# Design review: an antibody Fv against a Finegoldia G5 domain-containing protein

Target, a G5 domain-containing protein from Finegoldia, whose residues are written without a prefix: MKKYGEDVAIVEENPKPTKIYDNNLRQGEQIVIKKGTPTIKKLYYEDINGQPTIKKEEIIEEGSPTVIRVGTKGIVNDLNVSKSDM

Starting Fv, with heavy (H:) and light (L:) chains each numbered sequentially: VH: EVQLVESGGGLVQPGGSLRLSCATSGYTLIKRGIHWVRQAPGKGLEWVASIKYLSGKTNYNQRFKGRFTISLDKSKRTAYLQMNSLRAEDTAVYYCASNLNRWLNYWGQGTLVTVSS VL: DIQMTQSPSSLSASVGDRVTITCRASQSVEKDGNDLLHWYQQKPGKAPKVLISYAVVPQSGVPSRFSGSGSGTDFTLTISSLQPEDFATYYCQHTVDDTFTFGQGTKVEIK

The two are predicted to dock like this:
């Protein structure tokens, strides 16, 4: 019979990706520039009559999201209606 | 550390019923969903249903709602798929799977269901 | 429901070839800025495994020859230099609104 504090589990949760927009990259292109790492949590719980209850969550290591460079260089209309006199 | 073991497959006649079981292990499943995915011989994967472990919230592929019911017995750490009014086209390998994120990370070995006269 | 259509249904290619597989969704699979589109590999007699998540993010241990691209409704899985061990069936899957819908699959055969 388990009473308290003896049941622990380690879980990994991946943060969702973060996008960074780059006008030097063609629209539609996506490049992974940093591979993410999971957030690692320690779950403390009690298992009473086969019914697990989460008592506490503890972050052991904060994860980092995968970083994606997303292109925004579109098809530019070539009508520069004003001349560059600068 | 996460293990999923299906059982309960077999031969059943059209119109019959069958209950599949997915025995799960590992406390990490508390934060996860449990899914059934099937694959008919020589065919593609077809998602059937899911249940969230803690909330018990279910979702179904509409093709199966009404005939198939997913459930979870938390005390036995076992998910079930109740299949009723079975047809020949329900013949498939039925996989139990679990998501850590929004995709299915862990899969069992599958259990074969054959619906035949 | 969002339907997923893969093309081609099957293909044969030689070792070293560049292979592309497309997946089209009937509606956008973007939620909160991310495409909820994932690619799986399944070898005969085995359960599927995830190769690419969020359309473009390779899973740990996946060879660099596998890459994903696309957004919204149109997605592509690319194998830059096909190897003998890449003989498998590949599936796209969306996970929008807590549904987990697969495409019909693409069988890749090595000549």
């Amino acid at each position: 019979m388990k009473k308290y504090g003896e049941d622990v589990a380690i879980v990994e949760e991946n943060p969702k990706p973060t996008k960074i927009y780059d006008n030097n990259l063609r629209q539609g292109e996506q490049i992974v520039i940093k591979k993410g790492t999971p957030t690692i949590k320690k779950l403390y719980y009690e298992d009473i009559n086969g019914q697990p209850t989460i008592k506490k969550e503890e972050i052991i290591e904060e994860g980092s999201p995968t970083v994606i460079r997303v292109g925004t260089k579109g098809i530019v209309n070539d009508l520069n209606v004003s001349k560059s006199d600068m | 550390e996460v293990q999923l073991v299906e059982s309960g497959g077999g031969l059943v006649q059209p119109g019959g019923s069958l209950r599949l079981s997915c025995a799960t292990s590992g406390y990490t499943l508390i934060k996860r969903g449990i899914h059934w995915v099937r694959q008919a011989p020589g065919k593609g994967l077809e998602w059937v249903a899911s249940i969230k472990y803690l909330s018990g919230k279910t979702n179904y592929n509409q093709r199966f709602k009404g005939r198939f019911t997913i459930s979870l017995d938390k005390s036995k750490r076992t998910a079930y798929l109740q299949m009723n009014s079975l047809r020949a086209e329900d013949t498939a390998v039925y996989y139990c799977a679990s998501n850590l994120n929004r995709w299915l990370n862990y899969w069992g070995q599958g259990t074969l269901v054959t619906v035949s006269s | 429901d969002i339907q997923m259509t893969q093309s081609p249904s099957s293909l044969s290619a030689s070792v070293g070839d560049r292979v592309t597989i497309t997946c089209r969704a009937s509606q956008s699979v973007e939620k909160d800025g991310n495409d909820l589109l994932h690619w799986y590999q399944q070898k005969p007699g085995k359960a599927p495994k995830v190769l690419i998540s969020y359309a473009v993010v390779p899973q740990s241990g996946v060879p660099s020859r596998f890459s994903g691209s696309g957004s919204g409704t149109d997605f592509t899985l690319t194998i830059s230099s096909l190897q003998p061990e890449d003989f498998a069936t590949y599936y796209c899957q969306h996970t929008v609104d807590d549904t987990f819908t697969f495409g019909q699959g693409t069988k890749v055969e090595i000549k």

All structures and binding outcomes here are computed predictions, and none is an experimental measurement.

## Mutant 1: H:N101D

With H:N101D in CDR-H3, the binder's predicted hold on the target tightens. The asparagine lies against the target's loop residue N14 and hydrogen-bonds to its backbone. Aspartate keeps the packing but bonds to the N14 side chain, whose amide plausibly suits a charged acceptor. Elsewhere, H:Y27 gains A9, H:R32 bonds to the E12 backbone, and H:I30 loses I54. This mutant becomes the running best.

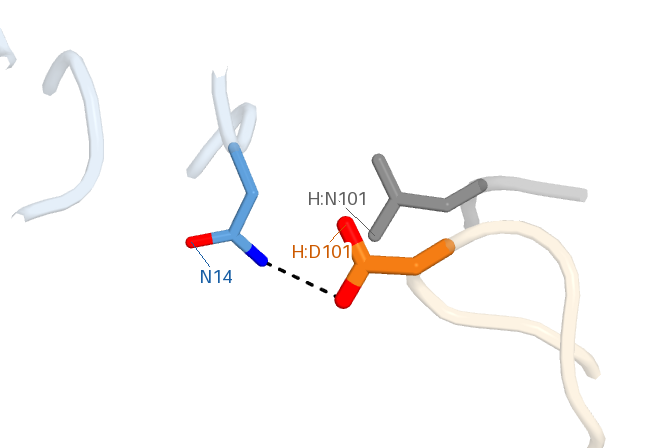
H:N101D beside target N14, with the old side chain gray, the new one orange and the target blue. Throughout, dashed lines are the polar contacts of just the one model drawn; a bond that most other predictions lack is treated as absent in the text.

## Mutant 2: L:D97N

The model estimates that L:D97N in CDR-L3 leaves binding about the same. Neither residue touches the target consistently, so the lost charge probably matters little. The change is dropped.

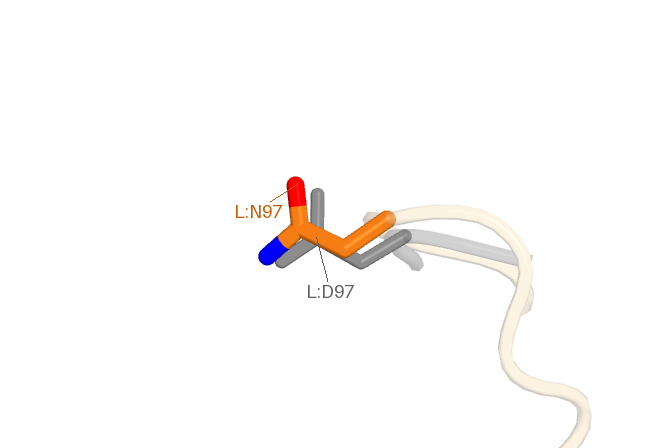
L:D97N, with no target residue close enough to draw.

## Mutant 3: H:D101Q, H:R102G, L:Y54H

Carrying H:D101Q and H:R102G in CDR-H3 and L:Y54H in CDR-L2, the binder is greatly impaired in predicted binding relative to the running best. Glutamine touches E13 and N14, but its hydrogen bond reverts to the N14 backbone. H:102 has no lasting contact in either form, and histidine rests on P17 as tyrosine does. Losing the carboxylate or making the loop more flexible could cost binding, but the changes cannot be separated. None is kept.

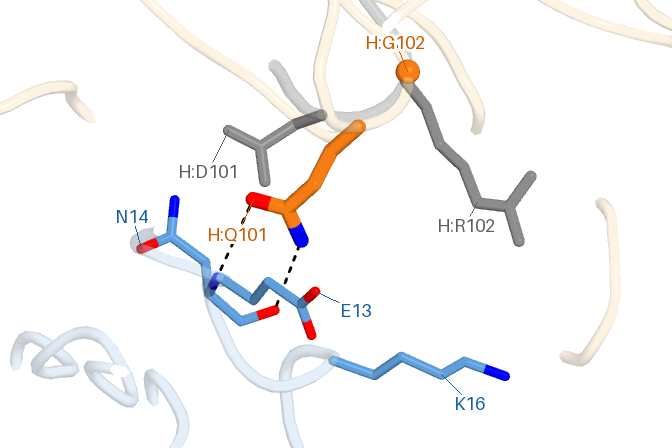
H:D101Q and H:R102G near target E13, N14 and K16.

## Mutant 4: H:R32Y

With H:R32Y in CDR-H1, the predicted hold is essentially unchanged. Tyrosine gives up the arginine's hydrogen bond to the E12 backbone and finds no replacement, suggesting that this bond contributes little. The running best stands.

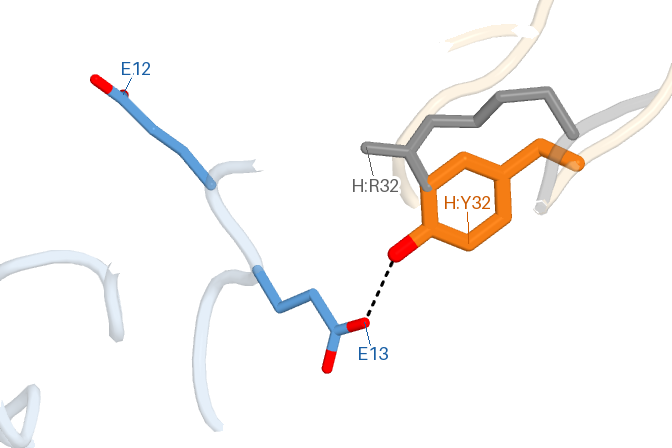
H:R32Y near target E12 and E13.

## Mutant 5: H:Y27V, H:K31I, H:Y53M

The model estimates that H:Y27V and H:K31I in CDR-H1, together with H:Y53M in CDR-H2, sharply diminish binding. It cannot place this mutant reliably. In the running best, H:Y27 packs against A9 and Y45, H:K31 forms salt bridges with E13 and E57, and H:Y53 only grazes P52. Removing both the H:Y27 ring and the charge could explain the loss, though no single change can be blamed. All are discarded.

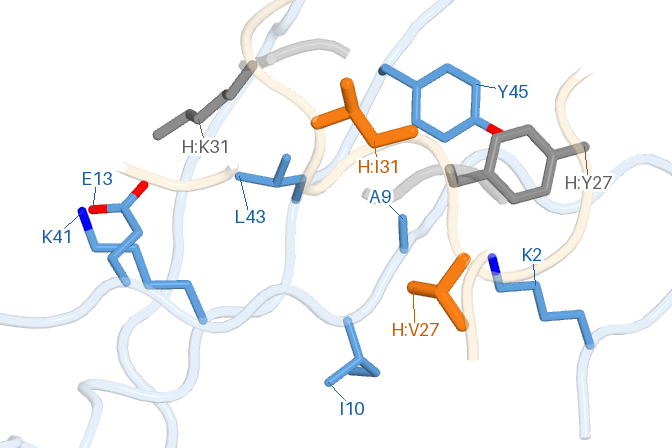
H:K31I and H:Y27V laid onto the earlier design's pose, near target A9, E13, K41, L43 and Y45.

## Mutant 6: H:Y27W, H:R32S, L:V57D

Carrying H:Y27W, H:R32S and the CDR-L2 change L:V57D, the binder is far weaker than the running best in predicted binding. Again, no dependable pose emerges. The changes enlarge the ring beside A9 and Y45, remove the arginine that bonds to E12, and put a charge where valine packs against T66 and I68. Burying a carboxylate could be costly, but it is not tested alone. The set is dropped.

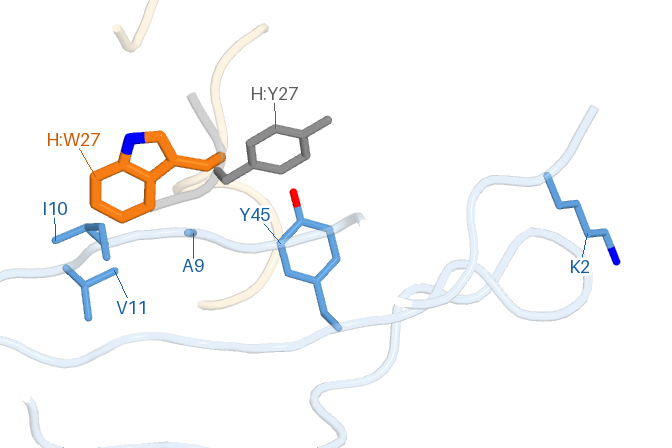
H:Y27W near target A9, V11 and Y45.

## Mutant 7: L:V56A

With L:V56A in CDR-L2, the predicted hold loosens. Valine packs against the strand residues Q30 and I68, whereas the shorter alanine reaches only Q30. The lost nonpolar contact is the likely cost, and a new backbone bond between L:G70 and G28 does not make up for it. Valine stays.

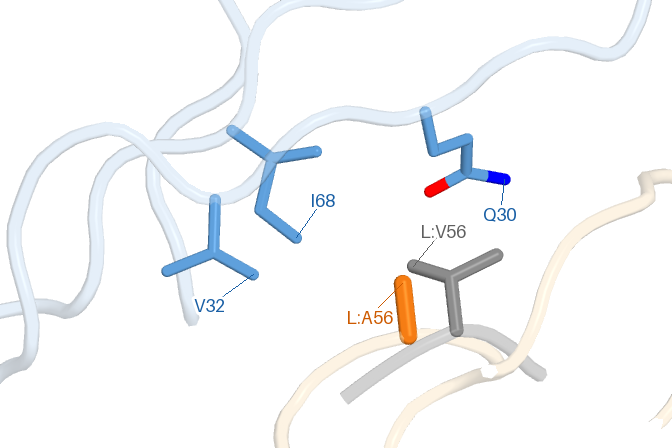
L:V56A beside target Q30, V32 and I68.

## Mutant 8: L:G33D

The model estimates that L:G33D in CDR-L1 boosts binding. Glycine offers a backbone hydrogen bond to K19, while aspartate instead bonds to Y21 on the same strand. A tyrosine hydroxyl is a good donor for a carboxylate, and nearby K19 may also favor negative charge. The bond from H:R32 to E12 disappears. This mutant becomes the running best.

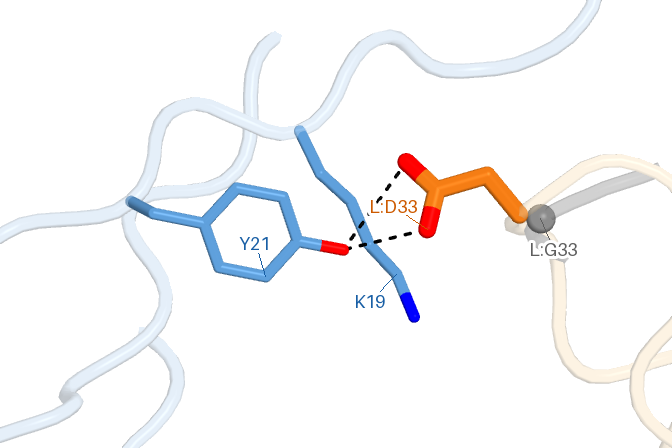
L:G33D beside target K19 and Y21.

## Mutant 9: L:N34W

Carrying L:N34W in CDR-L1, the binder is severely impaired in predicted binding against the running best. Asparagine hydrogen-bonds to the backbone of P17, and with tryptophan the model finds no convincing arrangement. The large ring probably cannot fit where the small amide meets the target loop. Asparagine stays.

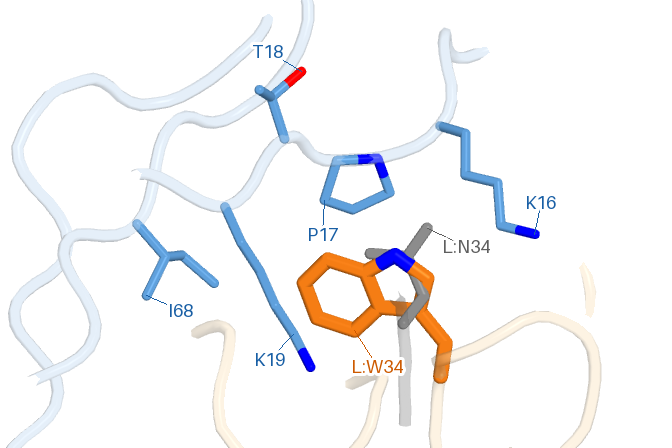
L:N34W near target K16, P17, T18, K19 and I68.

## Mutant 10: H:K31V

With H:K31V, the predicted hold weakens. Lysine pairs with E13 and E57 and lays its long chain against L43 and I54. Valine loses all of this and touches only V11. The position appears to reward reach and positive charge, despite the like charge of nearby K41. Lysine stays.

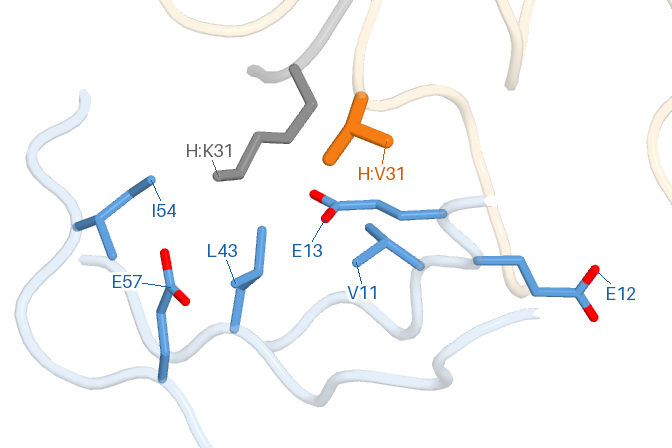
H:K31V near target V11, E13, L43, I54 and E57.

## Mutant 11: H:L100R

The model estimates that H:L100R in CDR-H3 makes little difference to binding. Leucine just brushes E12, while arginine forms a salt bridge with it. The new pair may only repay the cost of stripping water from both charges. The change is not kept.

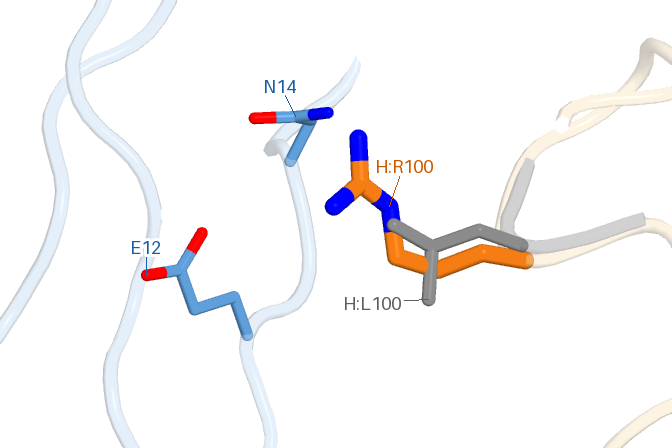
H:L100R near target E12 and N14.

## Mutant 12: H:Y27W

Carrying H:Y27W alone, the binder roughly matches the running best in predicted binding. Tryptophan keeps the packing against Y45 and loses A9, so either ring seems to serve. This shifts suspicion for mutant 6 toward its other changes, particularly L:V57D, without proving the case. Tyrosine stays.

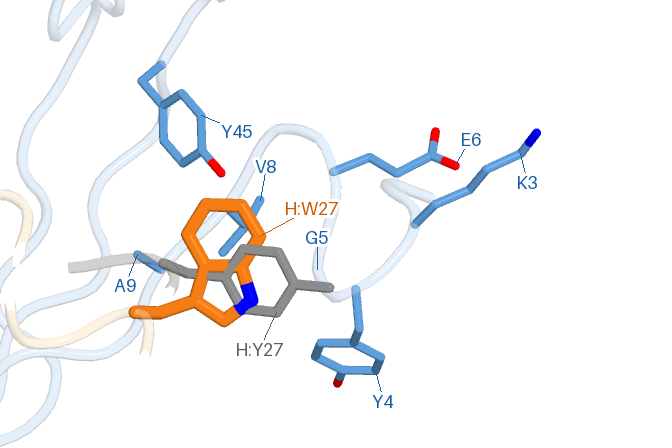
H:Y27W near target V8, A9 and Y45.

## Mutant 13: L:V56S

With L:V56S, the predicted hold loosens greatly. Serine still touches Q30 and adds a hydrogen bond to it, but loses I68. Alanine also loses I68 and fares worse than valine, so nonpolar bulk appears more valuable here than a polar bond. The change is dropped.

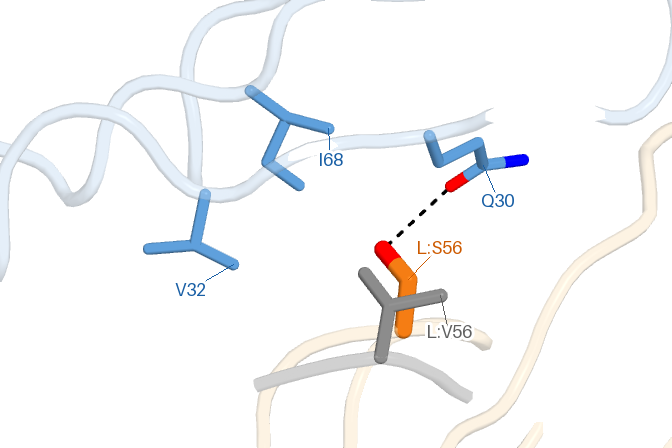
L:V56S beside target Q30, V32 and I68.

## Mutant 14: L:P58L

The model estimates that L:P58L in CDR-L2 leaves binding much as it is. Proline only skims V32. With leucine, the backbone bonds to K35, L:V57 also reaches K35, and H:R32 regains its bond to E12. These added contacts do not explain the flat result. Proline stays.

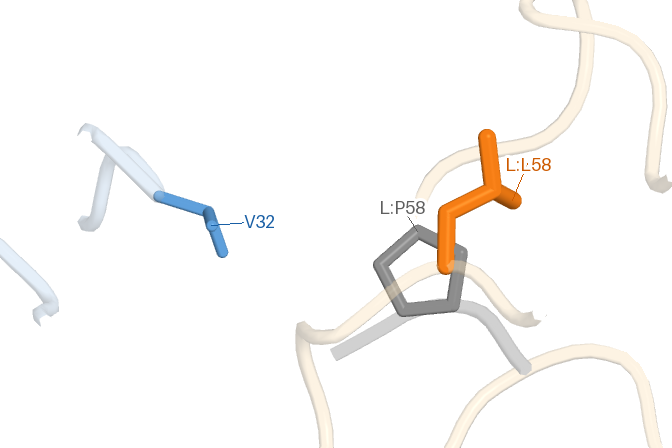
L:P58L near target V32.

## Mutant 15: H:I30L, H:G33Y, L:V57I

Carrying H:I30L and H:G33Y in CDR-H1 along with L:V57I, the binder improves on the running best in predicted binding. Leucine at H:30 keeps Y45 and P52 and adds I54. Isoleucine at L:57 extends the valine's contact with T66 to P17, K35 and I68. H:33 makes no stable contact in either form, while H:K31 now also packs against E57. Fuller nonpolar packing is a plausible cause, though no change is isolated. All three enter the running best.

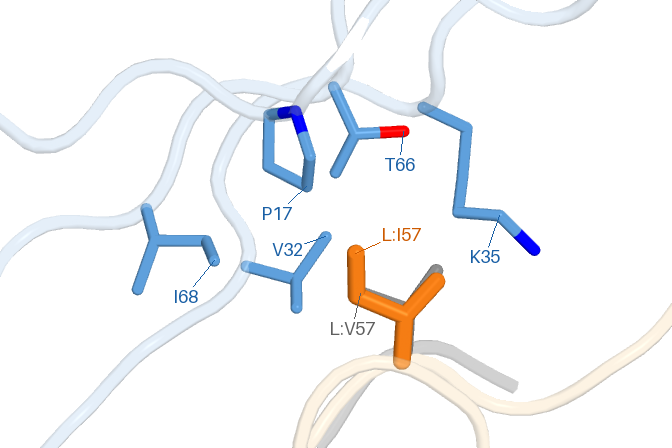
L:V57I among target P17, V32, K35, T66 and I68.

## Mutant 16: L:P58L

With L:P58L on this new background, the predicted hold is about the same. The backbone already bonds to K35 with proline present, so leucine seems to add nothing, and H:S75 loses its packing against G50. The change is dropped.

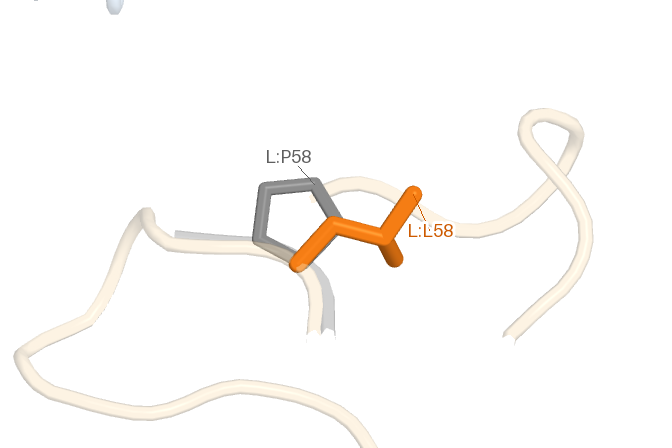
L:P58L, with no target residue close enough to draw.

## The best design

Mutant 15 is the best overall, carrying H:I30L, H:G33Y, H:N101D, L:G33D and L:V57I. Its predicted binding is far better than that of the starting Fv, with moderate confidence in the modelled interface.

Final sequence: VH: EVQLVESGGGLVQPGGSLRLSCATSGYTLLKRYIHWVRQAPGKGLEWVASIKYLSGKTNYNQRFKGRFTISLDKSKRTAYLQMNSLRAEDTAVYYCASNLDRWLNYWGQGTLVTVSS VL: DIQMTQSPSSLSASVGDRVTITCRASQSVEKDDNDLLHWYQQKPGKAPKVLISYAVIPQSGVPSRFSGSGSGTDFTLTISSLQPEDFATYYCQHTVDDTFTFGQGTKVEIK

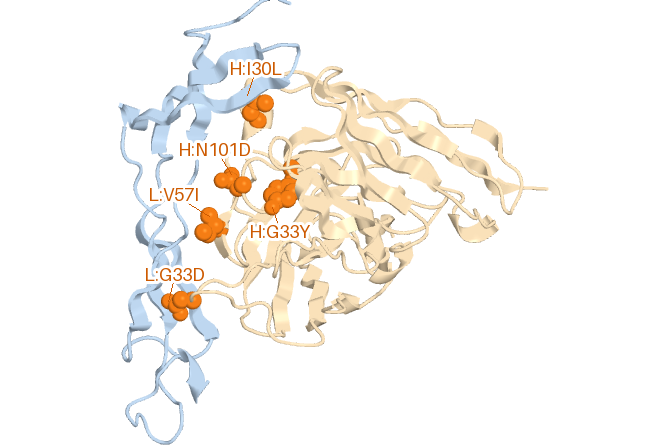
The final complex, with the target pale blue, the binder pale orange and side chains that differ from the start as orange spheres.

## What this target wants

On the heavy chain, the predictions favor a long, positive side chain at H:31 between E13 and E57, and aspartate at H:101 against N14. Around Y45, they accept either tyrosine or tryptophan at H:27, with an aliphatic residue at H:30 also covering P52 and I54.

On the light chain, they favor aspartate at L:33 for Y21, a small polar residue at L:34 for the P17 backbone, and branched nonpolar residues at L:56 and L:57 over I68. The final model also pairs L:D32 with K16, L:D35 with K19 and framework H:R77 with D47, though no mutant tests these salt bridges.

The predictions argue against shrinking L:56 or making it polar, putting a bulky ring at L:34, and replacing H:K31 with a short nonpolar residue. Negative charge at L:57 is suspect, on the evidence of a combined mutant only. The single changes tried at H:32, H:100, L:58 and L:97 bring no predicted gain, even where they add a contact.